Fitting an antibody to a Xanthomonas DUF4189 protein

A surface made of loops and short stretches of strand sets an antibody a mixed chemical problem. At this site on a DUF4189 domain-containing protein from Xanthomonas, greasy leucine and methionine side chains sat among charged groups, amides and exposed backbone. A binder had to cover the greasy parts without stranding polar groups away from water.

Target sequence: MPPDQSAQQQASRPLGKWIKTWGAVAMGEVGLARDYGVSTGKLSKKEAEQDALARCSKNGAANCQVGLAYFNQCVAVGEPQVEGRPDLMGTVSFNGEGSLEKAISSAQAGCEKKNPQNSCKVIYKACTDQVFKKF

Starting antibody Fv: VH: QVQLVQSGAEVKKPGSSVKVSCKASGGNFKYWNISWVRQAPGQGLEWMGSISILSGITNYAQKFQGRVTITADESTSTAYMELSSLRSEDTAVYYCARIKFGIIAHWGQGTLVTVSS VL: DIQMTQSPSSVSASVGDRVTITCRASQGISEYLNWYQQKPGKAPKLLIYAIDYLLSGVPSRFSGSGSGTDFTLTISSLQPEDFATYYCQQSYSGYTFGQGTKVEIK

Co-folded model of the target and the binder:
């Protein structure tokens, strides 16, 4: 009896599905420095934002705020520089894009536009992962 | 870009109060700290106090404790400074400024308050 | 409150001169010492924070130094646009300014 591989298991019932996820980046102030809280793999925007804020404040940072929440995409963060140091008076750029390469270039360009007298450095880059959830 | 736009000049009588407004733009006001600083004509800068918008916590310079009230309205992105029991020596330009990393950074254009009988 | 004492109260100097302004705190303030420039009729402008960090766009002729309770602002070669009043300010505990130093160009 030849086995019927195509009919028995794989075609009739999927084992689960891939779930798109949220991430977020929060930013705060610790003394004379920026500090960041990052969140990934969350199932809602609110959960990602709350987790990023909690991580930011857990480090003792003041005035933690969400820079960006992003869904099923990539993020990069551009930080203005002066004389090889972060420029604390400049504006950080948070950019979400469909690919990591685009996110990096958008963060660089966005940071330069917001800080025309500065060089900029991409200090964080990430993409969301999908999570497999069994039925 | 960060901007702080203050209310117009005021002329007040001794014993009255003044309330100066400071409207913020160019960022997320909820997470800002706002400071108030005054300057009498020909004189130096005096820090009066500050507010954390998010927490509502205020700090006042000892000289102004009991006469100054700093508030904010998040829905209009506006901070306020009210100075009571005005005297002629309260004649000054009043500035609001944003605090970043504990540093007084971006400044409003100033509001002249003149106290005269 | 932490008292901040500047000296001199004023200085008259020629273009090209080196100008030095000192600031003393009544107690240690760590690195929380800032410098502001104010031109007549204008709001103050932050020049330097954390003793020696120049803001982007501030000319390199400005520099800050010091530690503990004693701090200095230096203009290495005075320019006509540097005619202004300069204030030190501590941000260690509350915010207090020095009384200011008026720089006049001869």

All structures were computed rather than measured, as was every verdict on whether a substitution strengthened binding, weakened it or left it alone. The prefixes H: and L: mark the antibody's heavy and light chains, target residues have no prefix, and numbering runs sequentially along each chain. Each variant was built on the best design so far, the incumbent, and compared with it.

1. H:F101Y and H:I103F, both in CDR-H3, sharply decreased predicted affinity. H:F101 had rested against E29, A33, R34 and L88 while its backbone hydrogen-bonded to E29, and H:I103 had touched L32 and M89. The variant could not be placed reliably on the target. Both substitutions added bulk, so crowding was plausible, but neither could be singled out.

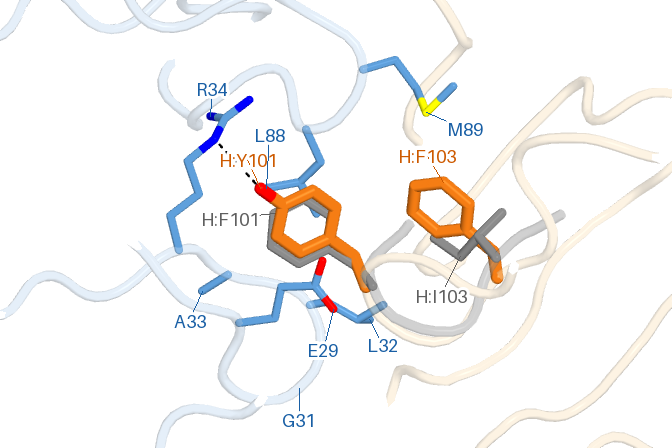
H:F101Y and H:I103F near E29, L32, R34, L88 and M89, with old side chains in gray, new ones in orange and target residues in blue. Throughout, dashed lines are the polar contacts of just the one model drawn; the text goes by what most predictions agree on, which may be fewer bonds.

2. With H:F101R and the CDR-L2 substitution L:S56Y, the design ranked far lower. The first put a positive charge where a neutral ring had met R34, and the second replaced a serine hydrogen-bonded to the backbone of Q117. Charge repulsion may have contributed, though no dependable pose emerged to show it.

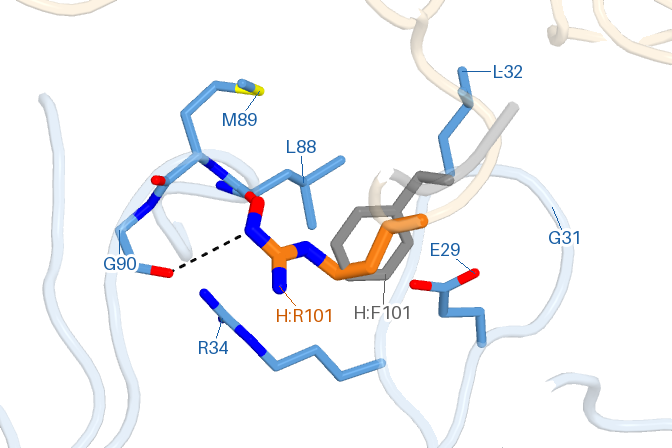
H:F101R near E29, R34 and L88.

3. H:Y31F and H:N33T in CDR-H1 increased predicted affinity, and this variant became the incumbent. The phenylalanine kept the tyrosine's contacts with C64 and Q65 and also reached N63. The threonine hydrogen-bonded to N63, which the asparagine had only grazed. Farther off, H:A105 met M89 as L:L46 left it, L:Y53 reached V82, and H:K100 lost its bond to the G90 backbone. A closer fit around N63 was a likely reason for the pair's gain.

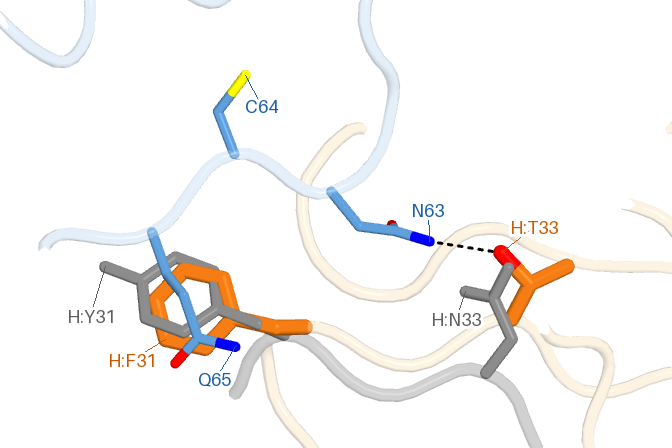
H:Y31F and H:N33T beside N63, C64 and Q65.

4. L:Y32F in CDR-L1 and L:L55I in CDR-L2 were together predicted to be harmful. The new ring still lay against target L32 and added G31, while isoleucine met M89 as leucine had. These contacts did not explain the decline.

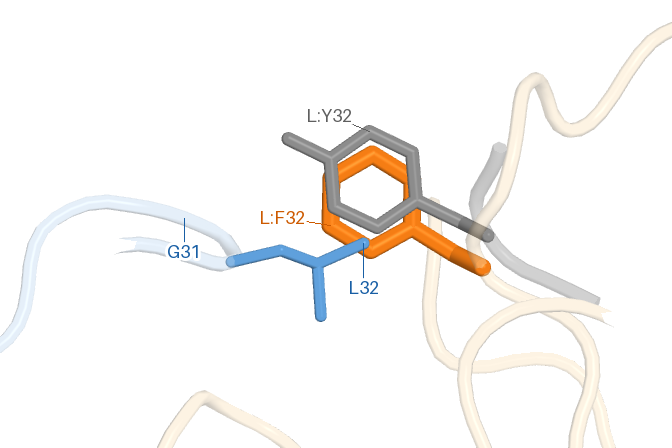
L:Y32F beside target G31 and L32.

5. L:Y53F in CDR-L2 ranked higher and was carried forward into the new incumbent. Tyrosine had touched V82 and R85, whereas phenylalanine also reached P86 and D87. Without a hydroxyl that needed water or a bonding partner, the ring may have settled more closely along this target loop.

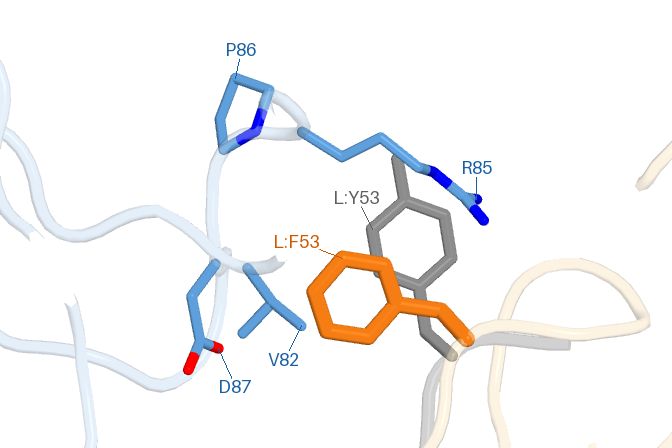
L:Y53F alongside V82, R85, P86 and D87.

6. H:S52Q in CDR-H2 and H:K100R in CDR-H3 left predicted affinity about level, so the incumbent stayed. Serine had skimmed N63, and glutamine only skimmed A62 and N63. Arginine kept the lysine's contact with M89 but lost its hydrogen bond to the L88 backbone, suggesting that this bond was dispensable or its loss was offset.

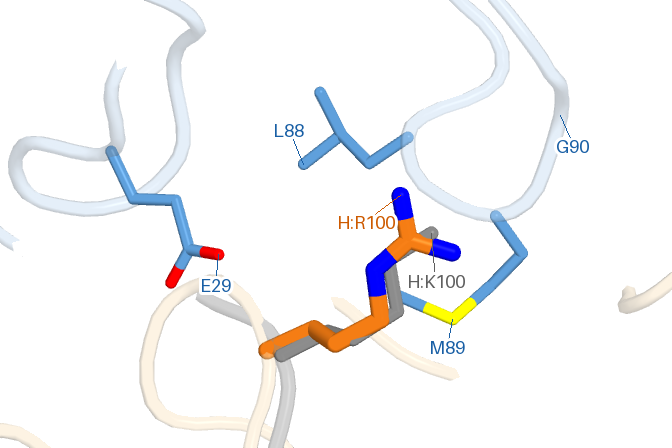
H:K100R near E29, L88, M89 and G90.

7. L:Y32E and L:F53H brought a large decrease in predicted affinity. Glutamate still touched target L32, but offered that leucine a charged group in place of a ring. Histidine hydrogen-bonded to R85 while giving up V82, P86 and D87. Although L:A50 gained contact with L32, CDR-H3 lost packing against both L32 and M89. The pair apparently sacrificed more hydrophobic contact than a new hydrogen bond could repay.

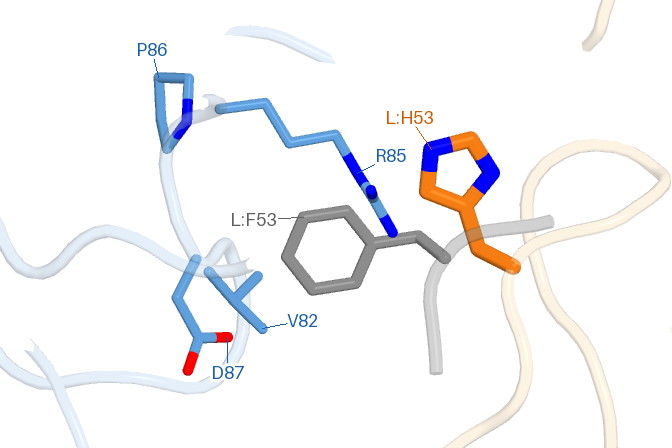
L:F53H alongside V82, R85, P86 and D87.

8. L:A50L in CDR-L2 was predicted to be very harmful. Alanine had sat just within reach of L32 and R85. Leucine pressed against L32, and H:S52 gained a hydrogen bond to N63. Those gains did not account for the result, though the larger side chain may have strained the fit in a tight space.

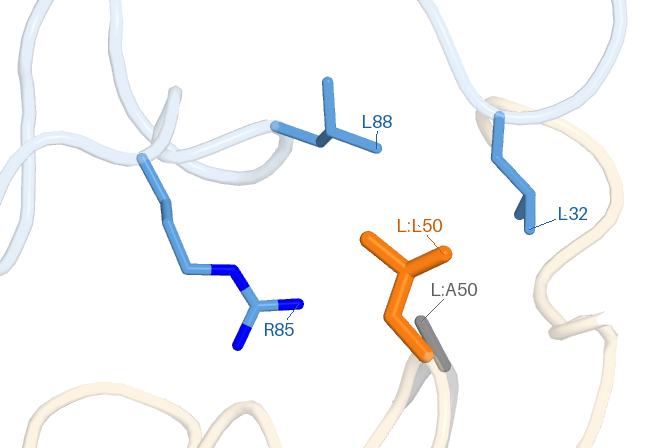
L:A50L near target L32, R85 and L88.

9. The variant carrying H:F101L and the framework substitution L:Y49Q ranked far below the incumbent. It removed the ring that met E29, A33, R34 and L88, along with a tyrosine that lay against L88 and M89 and hydrogen-bonded to the L88 backbone. Lost aromatic surface was a reasonable suspect, but the modelled complex was too uncertain to reveal new contacts.

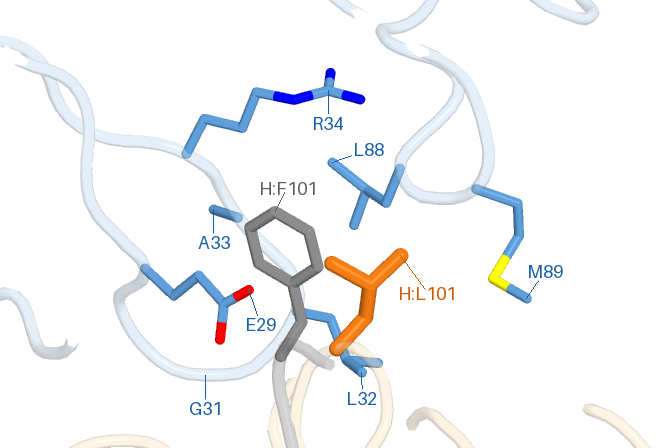
H:F101L among E29, A33, R34 and L88.

10. H:F31L together with L:D52E in CDR-L2 decreased predicted affinity steeply. Leucine retained Q65 but let go of N63 and C64. Glutamate, despite its matching charge, did not keep the aspartate's salt bridge with R85. The hydrogen bonds from H:T33 to N63 and from L:Y49 to L88 also vanished, although H:K100 regained its bond to G90. Either substitution could have driven the loss.

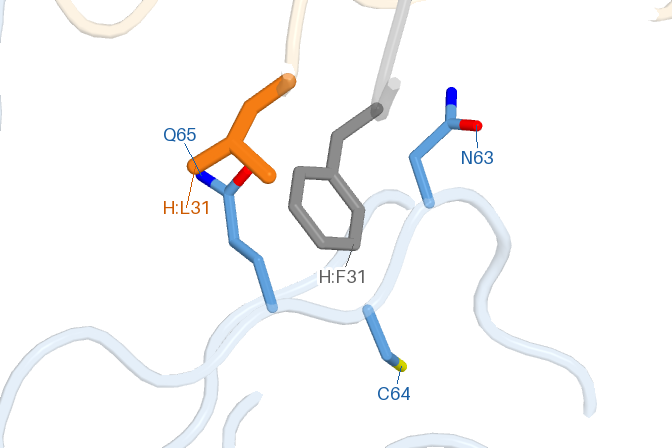
H:F31L beside N63, C64 and Q65.

11. H:K100R and the CDR-L1 substitution L:E31K were predicted to be harmless, but brought no gain and were not kept. Arginine stayed against M89 and bonded to its backbone instead of that of L88. The new lysine leaned on L32, which glutamate had only brushed, and H:N28 gained a hydrogen bond to Q65. Either long, basic side chain seemed acceptable at H:100.

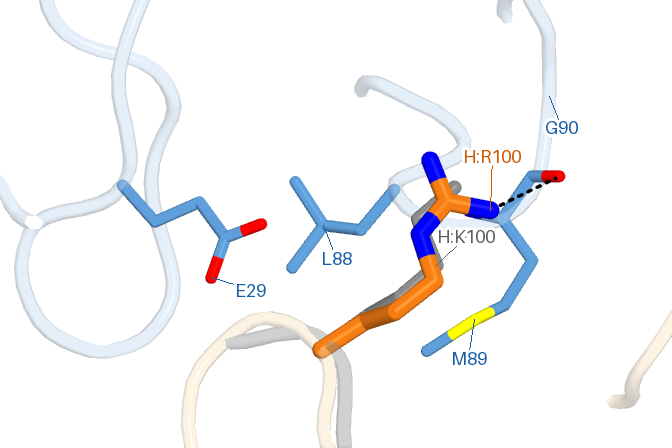
H:K100R with E29, L88, M89 and G90.

12. H:F31Y and H:S52E ranked about even with the incumbent, which remained in place. The restored tyrosine held C64 and Q65 but not N63, and glutamate made only glancing contact with A62. This hinted that either ring served at H:31 and that H:N33T had mattered more in variant 3, though neither of those substitutions was tested alone.

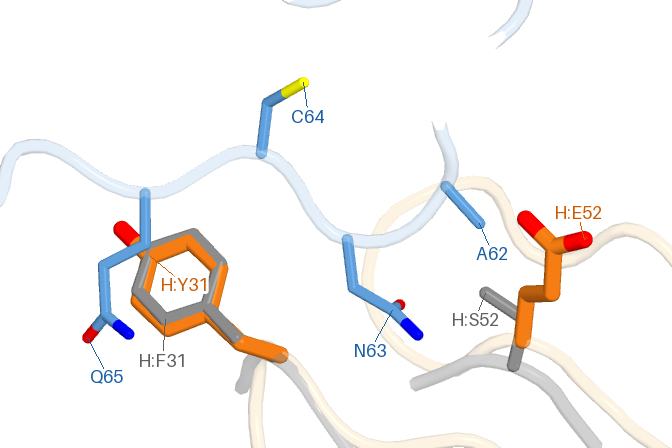
H:F31Y and H:S52E near A62, N63, C64 and Q65.

13. On its own, L:E31K made no appreciable difference to predicted affinity and was not adopted. Lysine, like glutamate, scarcely reached L32 this time. Such tolerance of a charge reversal suggested a position on the rim, facing mostly water.

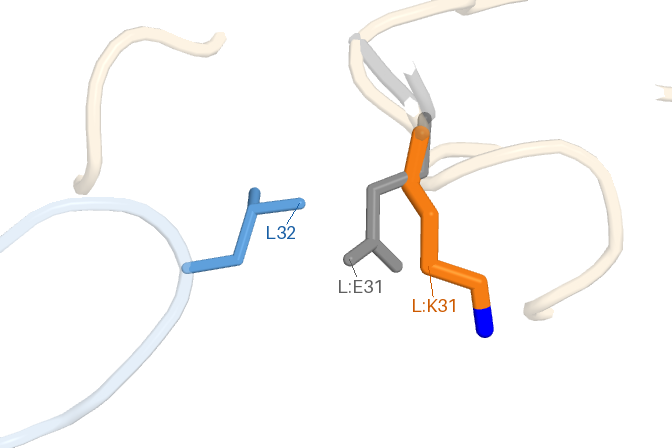
L:E31K beside target L32.

14. Combining L:A50E with L:F53Y was predicted to be severely harmful. No trustworthy pose remained to compare with alanine's light touch on L32 and R85 or phenylalanine's fit along its loop. The tyrosine, however, merely restored the sequence of variant 3, which had a defined interface, so the collapse pointed to L:A50E. As with leucine there, size was a plausible cause.

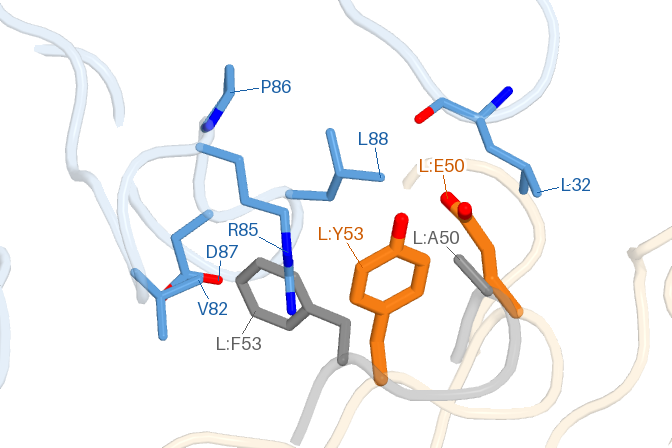
L:F53Y and L:A50E near L32, V82, R85, P86, D87 and L88.

15. L:D52Q ranked lower. The neutral glutamine lost the salt bridge to R85 and found no stable partner. L:Y49 also lost its bond to L88, L:F53 left V82 and H:A105 left M89, while H:K100 picked up a bond to G90. Since glutamate had also failed to hold R85, aspartate's short length probably mattered along with its charge.

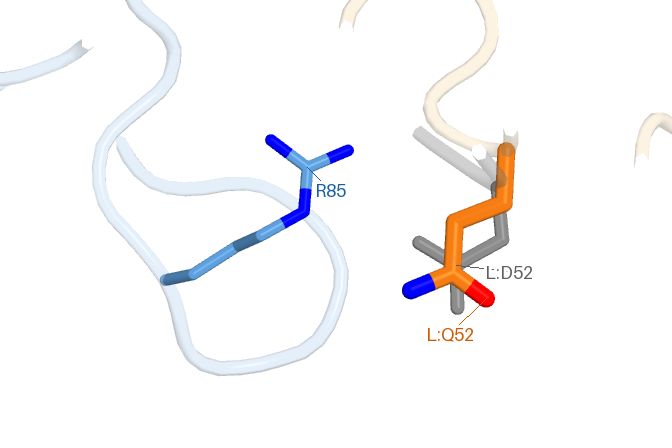
L:D52Q beside R85.

16. H:F31H and H:F101W greatly decreased predicted affinity. A smaller, more polar ring replaced the one lying on N63, C64 and Q65, and a bulkier ring replaced the one among E29, A33, R34 and L88. With no credible bound arrangement, their effects could not be separated.

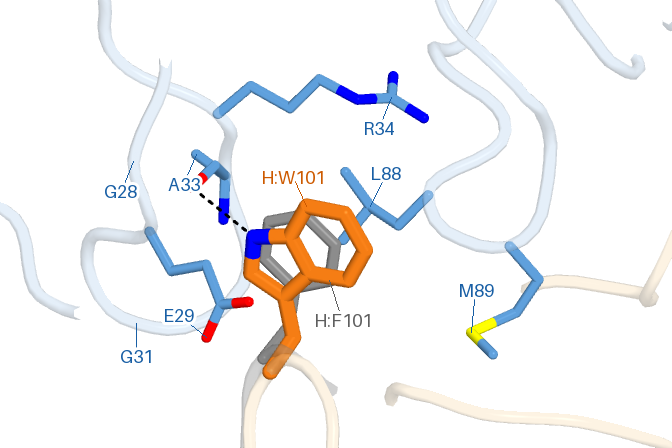
H:F101W among G28, E29, A33, R34 and L88.

The best design overall was variant 5, which carried H:Y31F, H:N33T and L:Y53F. It ranked higher than the start, and its interface was predicted with confidence.

Final sequence: VH: QVQLVQSGAEVKKPGSSVKVSCKASGGNFKFWTISWVRQAPGQGLEWMGSISILSGITNYAQKFQGRVTITADESTSTAYMELSSLRSEDTAVYYCARIKFGIIAHWGQGTLVTVSS VL: DIQMTQSPSSVSASVGDRVTITCRASQGISEYLNWYQQKPGKAPKLLIYAIDFLLSGVPSRFSGSGSGTDFTLTISSLQPEDFATYYCQQSYSGYTFGQGTKVEIK

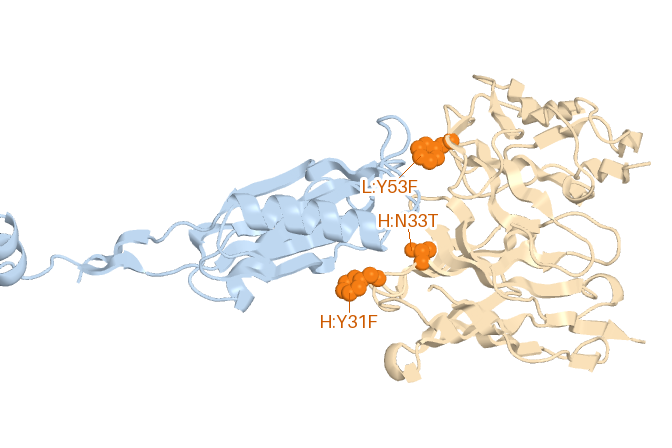
The whole final complex, with the target in pale blue, the antibody in pale orange and side chains that differ from the start as orange spheres.

The predictions favored a hydrophobic cover over L32, L88 and M89, supplied by H:F101, H:I103, H:A105, L:Y32, L:Y49 and L:L55. Beside it, they preferred phenylalanine at L:53 along the V82 to D87 loop, a short acid at L:52 for R85, and a small alanine at L:50. The N63 to Q65 stretch was well served by phenylalanine or tyrosine at H:31 with a hydrogen-bonding threonine at H:33, while L:S56 provided a polar link to Q117. H:100 accepted lysine or arginine, and H:52 and L:31 tolerated the polar replacements tried.

The changes the predictions most clearly disfavored were added bulk at L:50 and loss of the aspartate at L:52. Making L:32 and L:53 more polar together was also costly. Every variant that replaced H:F101 lost a reliable pose, and although each carried a second substitution, phenylalanine remained the best-supported choice there.